User: The target is S-phase kinase-associated protein 1 from Diptera.

Target sequence: MPSIKLQSSDGEIFDTDIQVAERFGIIKSLLGDCPEDDENAPVPLPKVNSTILRKVLSWAQHHKDDVEPTEDDDNKDTDEISSWDADFLKVDKSILFGIIAAANYLEIKELLELTCQAVANMIKGKTPQEIRNIFNIRDESTFTRSEEEQA

Starting binder sequence: NPPNEIIIRVDRKEDYAIISLIVVIGDKEYIIIKINDDTSEESIERIINIFYHLARKIARVFGIDDIEIILEQ

Expert: All structures and binding outcomes here come from prediction, not measurement.

User: Does the binder mutant with Ile35 to Val and Leu54 to Phe bind more tightly?

Expert: No, it is predicted to bind less tightly, and the parent sequence stays. Ile35 has no lasting target contact, while Leu54, on the binder's helix, rests against target Cys116 and Val119. Phenylalanine may crowd that spot, but the mutant cannot be placed reliably.

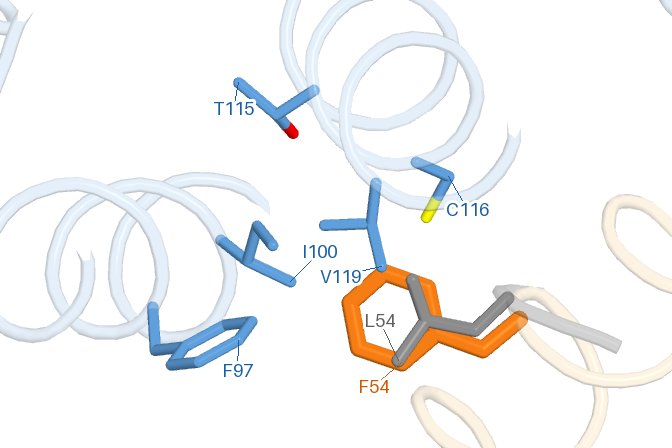
Leu54 to Phe near target Cys116 and Val119, with the old side chain gray, the new one orange and target residues blue. Here and below, any dashes link polar atoms that lie close in one sampled model; only those that persist from model to model count as bonds in the text.

User: Predict how Ile33 to Arg affects complex formation.

Expert: Complex formation is predicted to be favoured, so this becomes the parent sequence. On the binder's third strand, arginine lies against target Phe97 as isoleucine did. The binder repositions, but the contacts don't explain the gain.

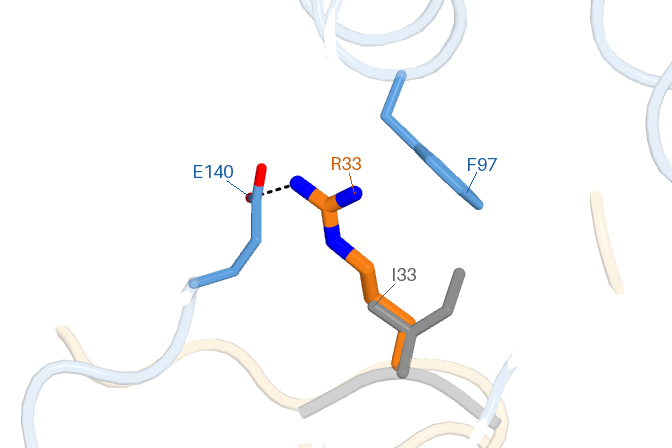
Ile33 to Arg near target Phe97 and Glu140.

User: With Asn49 to Lys and Ile50 to Asn, does it hold on more tightly?

Expert: Seemingly not; its predicted grip loosens greatly. In the parent's helix, Asn49 hydrogen-bonds to target Asn104, and Ile50 sits against target Ala101 and Asn104. No dependable binding position emerges, perhaps from losing that bond, the hydrophobic packing, or both.

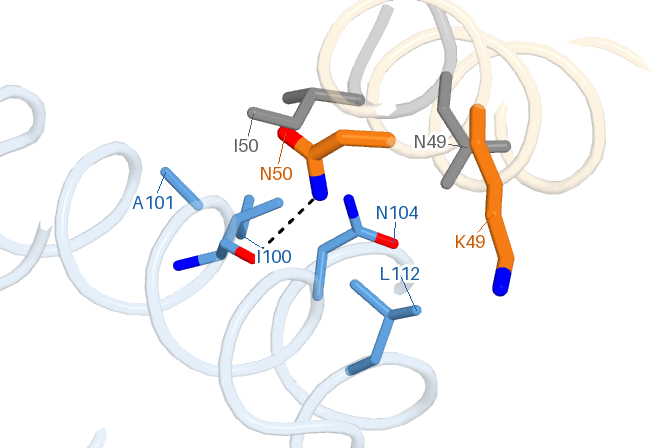
Asn49 to Lys and Ile50 to Asn near target Ala101 and Asn104.

User: What would you expect Arg46 to Gln to do to binding strength?

Expert: Probably nothing, so it is not kept. Glutamine removes a positive charge near target Lys47 and makes a backbone hydrogen bond with target Asn104. The binder shifts and its Arg56 pairs with target Glu113, without net benefit.

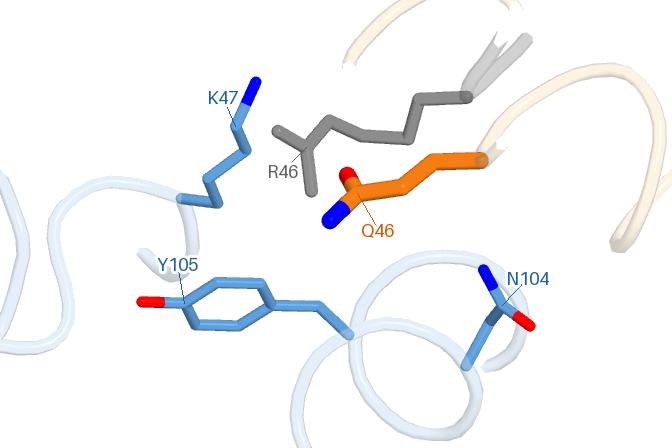
Arg46 to Gln near target Lys47, Asn104 and Tyr105.

User: Does Ile31 to Val together with Arg46 to Gln give better affinity?

Expert: No, predicted affinity is about equal, and the parent sequence stays. Ile31 leans on target Ile137, which the shorter valine only brushes as the binder shifts. Gln46 grazes target Asn104 and Tyr105. Neither original side chain seems essential.

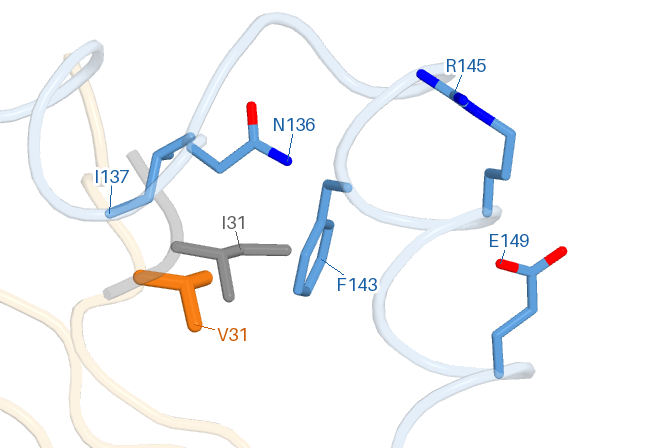
Ile31 to Val near target Asn136 and Ile137.

User: Does the mutant with Lys13 to Arg and Ile50 to Tyr bind more tightly?

Expert: No, less tightly in the model. Loop position 13 loses a faint contact with target Glu148. Tyr50 keeps isoleucine's partners and adds target Ile100, but the binder moves. The ring may be too bulky, despite a new salt bridge from binder Asp37 to target Lys47.

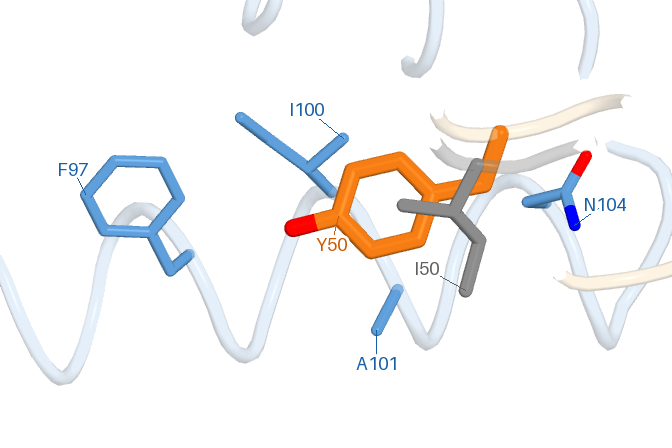
Ile50 to Tyr near target Ile100, Ala101 and Asn104.

User: How do Ile31 to Val and Lys34 to Leu affect complex formation?

Expert: It is predicted to be strongly favoured, making this the parent sequence. Lys34 skimmed target Glu140 and Ser141; leucine lightly meets hydrophobic Phe97 and Ile137 instead. Val31 gives up packing on Ile137. The binder resettles: Arg33 leaves target Phe97, while Lys28, Tyr30 and Asp38 gain target Pro128, Thr127 and Lys47, respectively. Val31 brought no gain alongside Gln46, which points to Leu34, though it is untested alone.

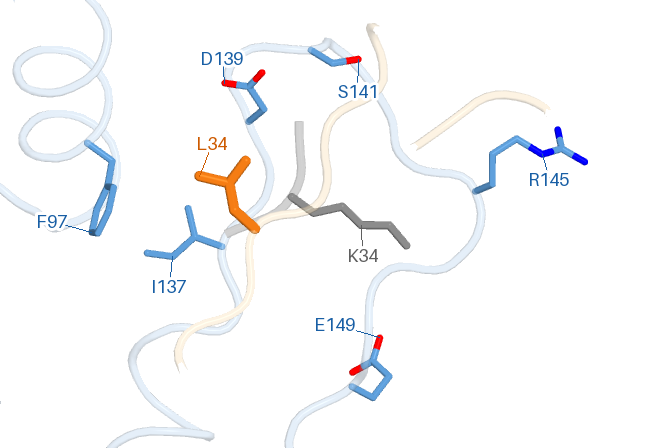
Lys34 to Leu near target Phe97 and Ile137.

User: Do Tyr30 to Phe and Asn36 to Leu tighten its hold?

Expert: Seemingly not; the modelled grip loosens. On the third strand, Tyr30 covers target Thr127, Pro128 and Ile131. As the binder shifts, phenylalanine keeps only Ile131 and adds Ile123, while position 36 loses a slight contact with target Asp139. The hydroxyl may help seat the ring.

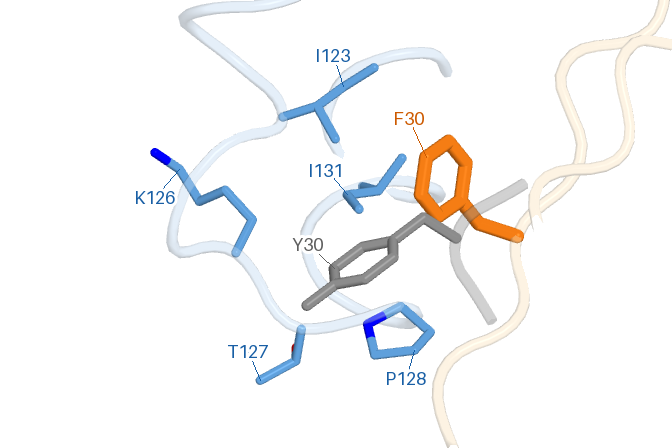
Tyr30 to Phe near target Ile123, Thr127, Pro128 and Ile131.

User: What do you expect Tyr30 to His and Ile32 to Leu to do to binding?

Expert: Probably weaken it. His30 misses target Thr127, Leu32 keeps target Phe135 but loses Ile123, and binder Lys28 leaves target Pro128. Thinner coverage of this largely nonpolar patch could explain it.

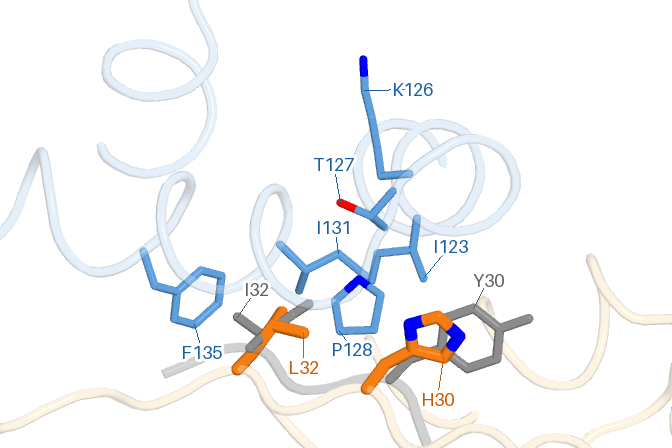
Tyr30 to His and Ile32 to Leu near target Ile123, Thr127 and Phe135.

User: Do Leu34 to Met and Asp38 to Leu improve affinity?

Expert: No, computed affinity is about equal, so neither is kept. Methionine presses more fully on target Phe97, while loop position 38 loses its salt bridge to target Lys47. The effects may cancel, or both be small.

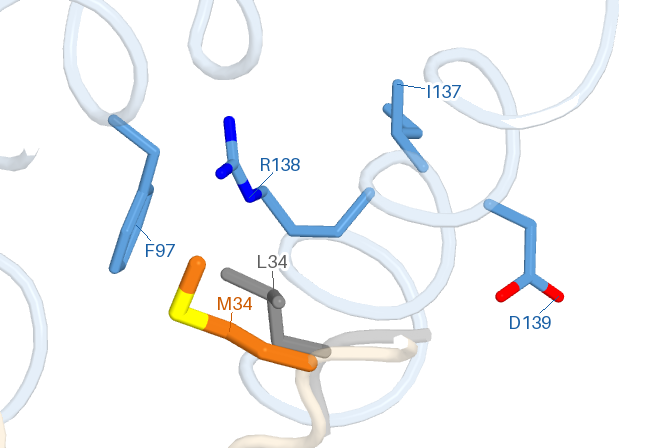
Leu34 to Met near target Phe97 and Ile137.

User: Does the mutant with Tyr30 to Met and Val61 to Phe bind more tightly?

Expert: No, it is predicted to bind far less tightly, with no trustworthy placement. Methionine removes the ring over target Pro128. Val61, on the helix, fits against target Ala120 and Lys124, where phenylalanine may lack room. Either could be responsible.

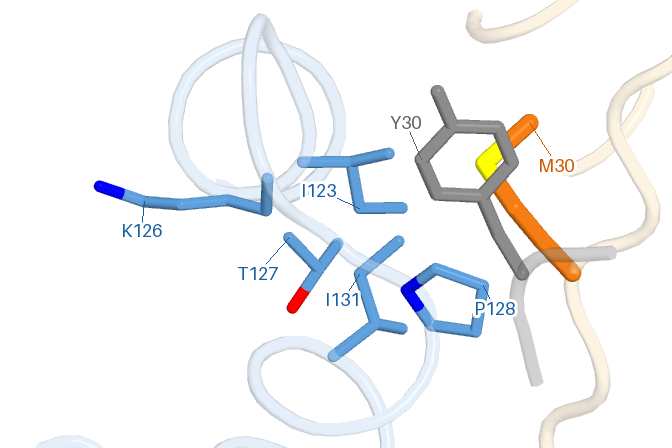
Tyr30 to Met near target Thr127, Pro128 and Ile131.

User: Predict the effect of Ser43 to Ala with Arg46 to Gln on complex formation.

Expert: It is predicted to be favoured, and this becomes the parent sequence. Position 43 stays clear of the target, though alanine generally suits helices. Gln46 removes the like charge near target Lys47 but only grazes Asn104 and Tyr105, which arginine engaged. Binder Leu34 settles onto target Ile137, while binder His53 loses its hydrogen bond to target Glu113. Gln46 was neutral earlier, so alanine or the combination may matter.

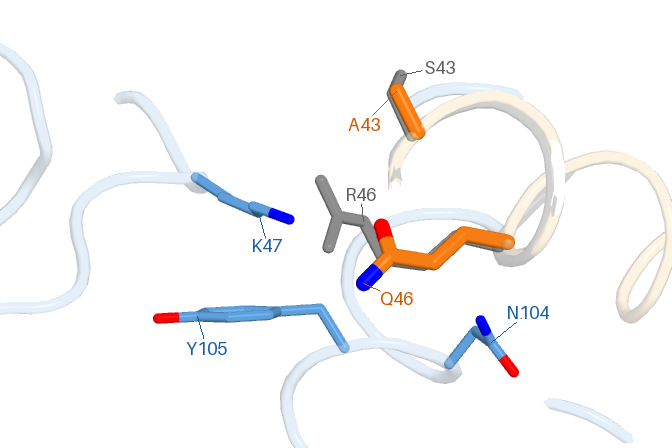
Ser43 to Ala and Arg46 to Gln, with target Lys47, Asn104 and Tyr105.

User: With Arg33 to Ile and Ile35 to Trp, does it hold on more tightly?

Expert: Seemingly not; its predicted grip loosens. The parent's strand pairs with the target backbone, Arg33 with Phe135 and Ile137, and Ile35 with Ile137. Arg33 also hydrogen-bonds to target Asn136. Both replacements lie on target Phe97 instead, and the binder shifts, suggesting hydrophobic contact cannot replace that pairing.

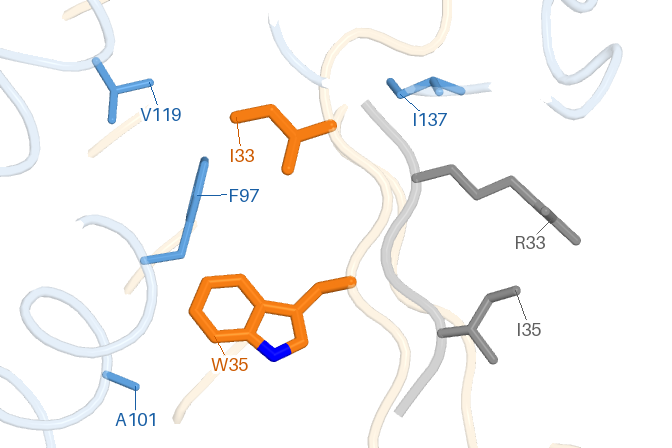
Arg33 to Ile and Ile35 to Trp near target Phe97 and Ile137, with the old binder overlaid on the new pose.

User: What should Tyr30 to Ile and Leu34 to Ala do to binding strength?

Expert: Probably weaken it. Ile30 retains only target Ile131, and Ala34 trades target Phe97 and Ile137 for Phe143. Arg33 also loses its backbone bonds, so the larger side chains may hold the strand in place.

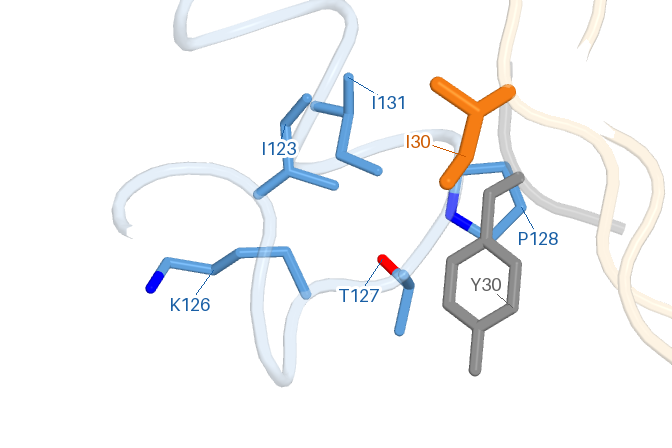
Tyr30 to Ile near target Ile123, Thr127, Pro128 and Ile131.

User: Does Arg33 to Trp give better affinity?

Expert: No, far poorer predicted affinity. Tryptophan lies on target Phe97 and Ile100, losing arginine's hydrogen bonds. The binder moves, and its Tyr30 leaves target Ile123 and Thr127. As with isoleucine, a hydrophobic side chain here appears to favour a poorer arrangement.

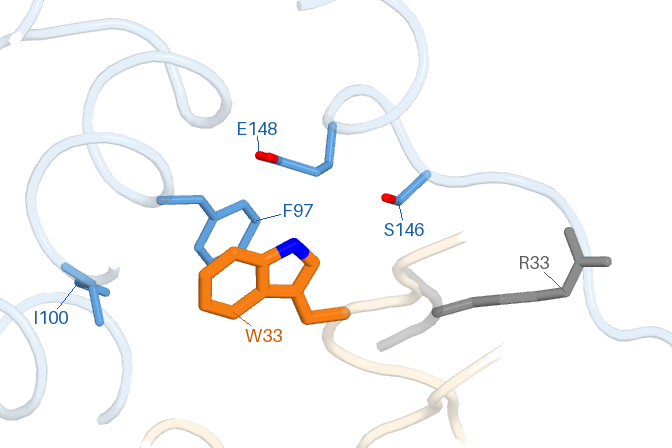
Arg33 to Trp near target Phe97 and Ile100, with the old binder overlaid on the new pose.

User: Does the Lys28 to Arg mutant bind more tightly?

Expert: No, about as tightly in the model, so lysine stays. Both long, positive side chains rest on target Pro128 and seem interchangeable.

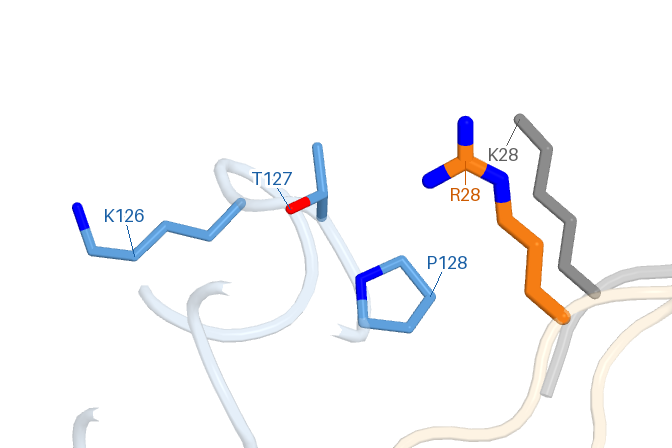
Lys28 to Arg near target Pro128.

User: How do Ile35 to Ala and Leu54 to Pro affect complex formation?

Expert: It is predicted to be strongly disfavoured, with no reliable pose. Alanine removes the bulk that meets target Arg138. Proline replaces the leucine against target Cys116 and Val119 and may distort the binder's helix, though the effects cannot be separated.

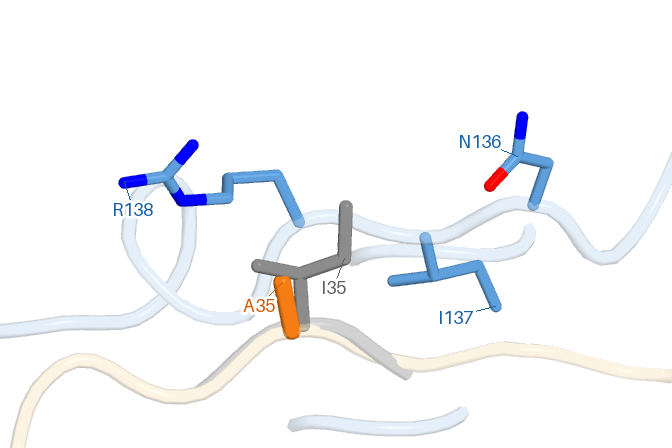
Ile35 to Ala near target Ile137 and Arg138, with the mutant overlaid on the parent's pose.

User: Do Ser20 to Asp and Val23 to Ala tighten its hold?

Expert: Seemingly not; the predicted grip stays similar, so neither is kept. These second-strand positions make no lasting target contact before or after. A new salt bridge from binder Glu29 to target Arg132 brings no net gain.

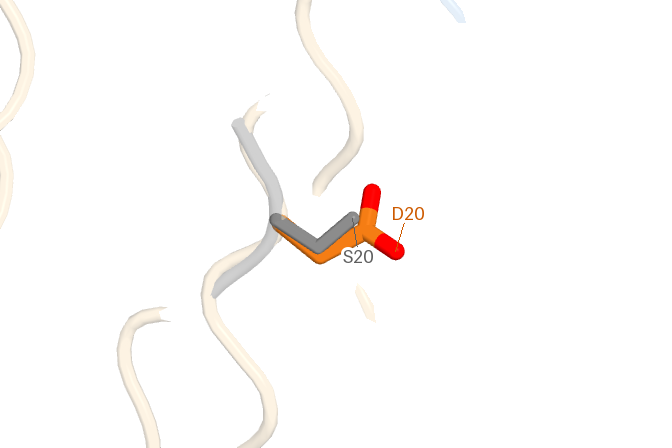
Ser20 to Asp, with no target residue close enough to draw.

User: Which design is best overall?

Expert: The one carrying Ile31 to Val, Ile33 to Arg, Lys34 to Leu, Ser43 to Ala and Arg46 to Gln, predicted to bind far better than the starting binder.

Final sequence: NPPNEIIIRVDRKEDYAIISLIVVIGDKEYVIRLINDDTSEEAIEQIINIFYHLARKIARVFGIDDIEIILEQ

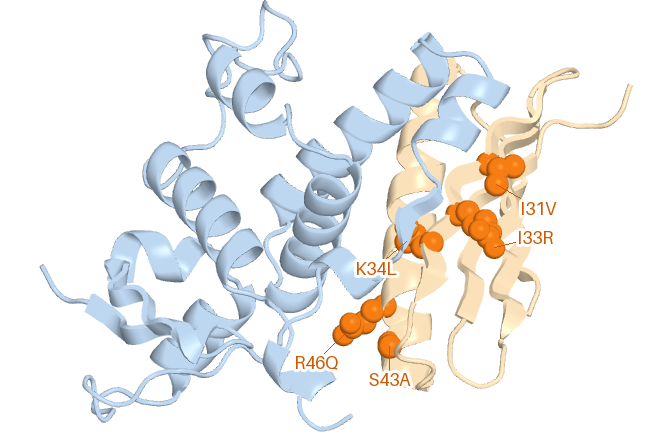
The final complex, with the target pale blue, the binder pale orange and substituted side chains as orange spheres.

User: What does this target want from a binder?

Expert: The predictions favour a strand and a helix working together. Binder positions 33 and 35 pair with the target backbone at Phe135 and Ile137, with arginine preferred at 33 and isoleucine at 35. Position 34 suits leucine, or perhaps methionine, against target Phe97. Tyr30 and Ile32 cover the target patch around Pro128, Ile131 and Phe135.

On the binder's helix, aliphatic Ile50, Leu54, Ile58 and Val61 follow the target surface from Ala101 to Lys124, joined by Phe62. Binder Asn49 hydrogen-bonds to target Asn104, and binder Lys57 pairs with target Glu113.

The predictions argue against tryptophan or isoleucine at 33. They also discourage replacing Tyr30, putting aromatics at 50, 54 or 61, asparagine at 50 or proline at 54, although each of those comes from paired substitutions. Extra peripheral salt bridges alone seem to offer little.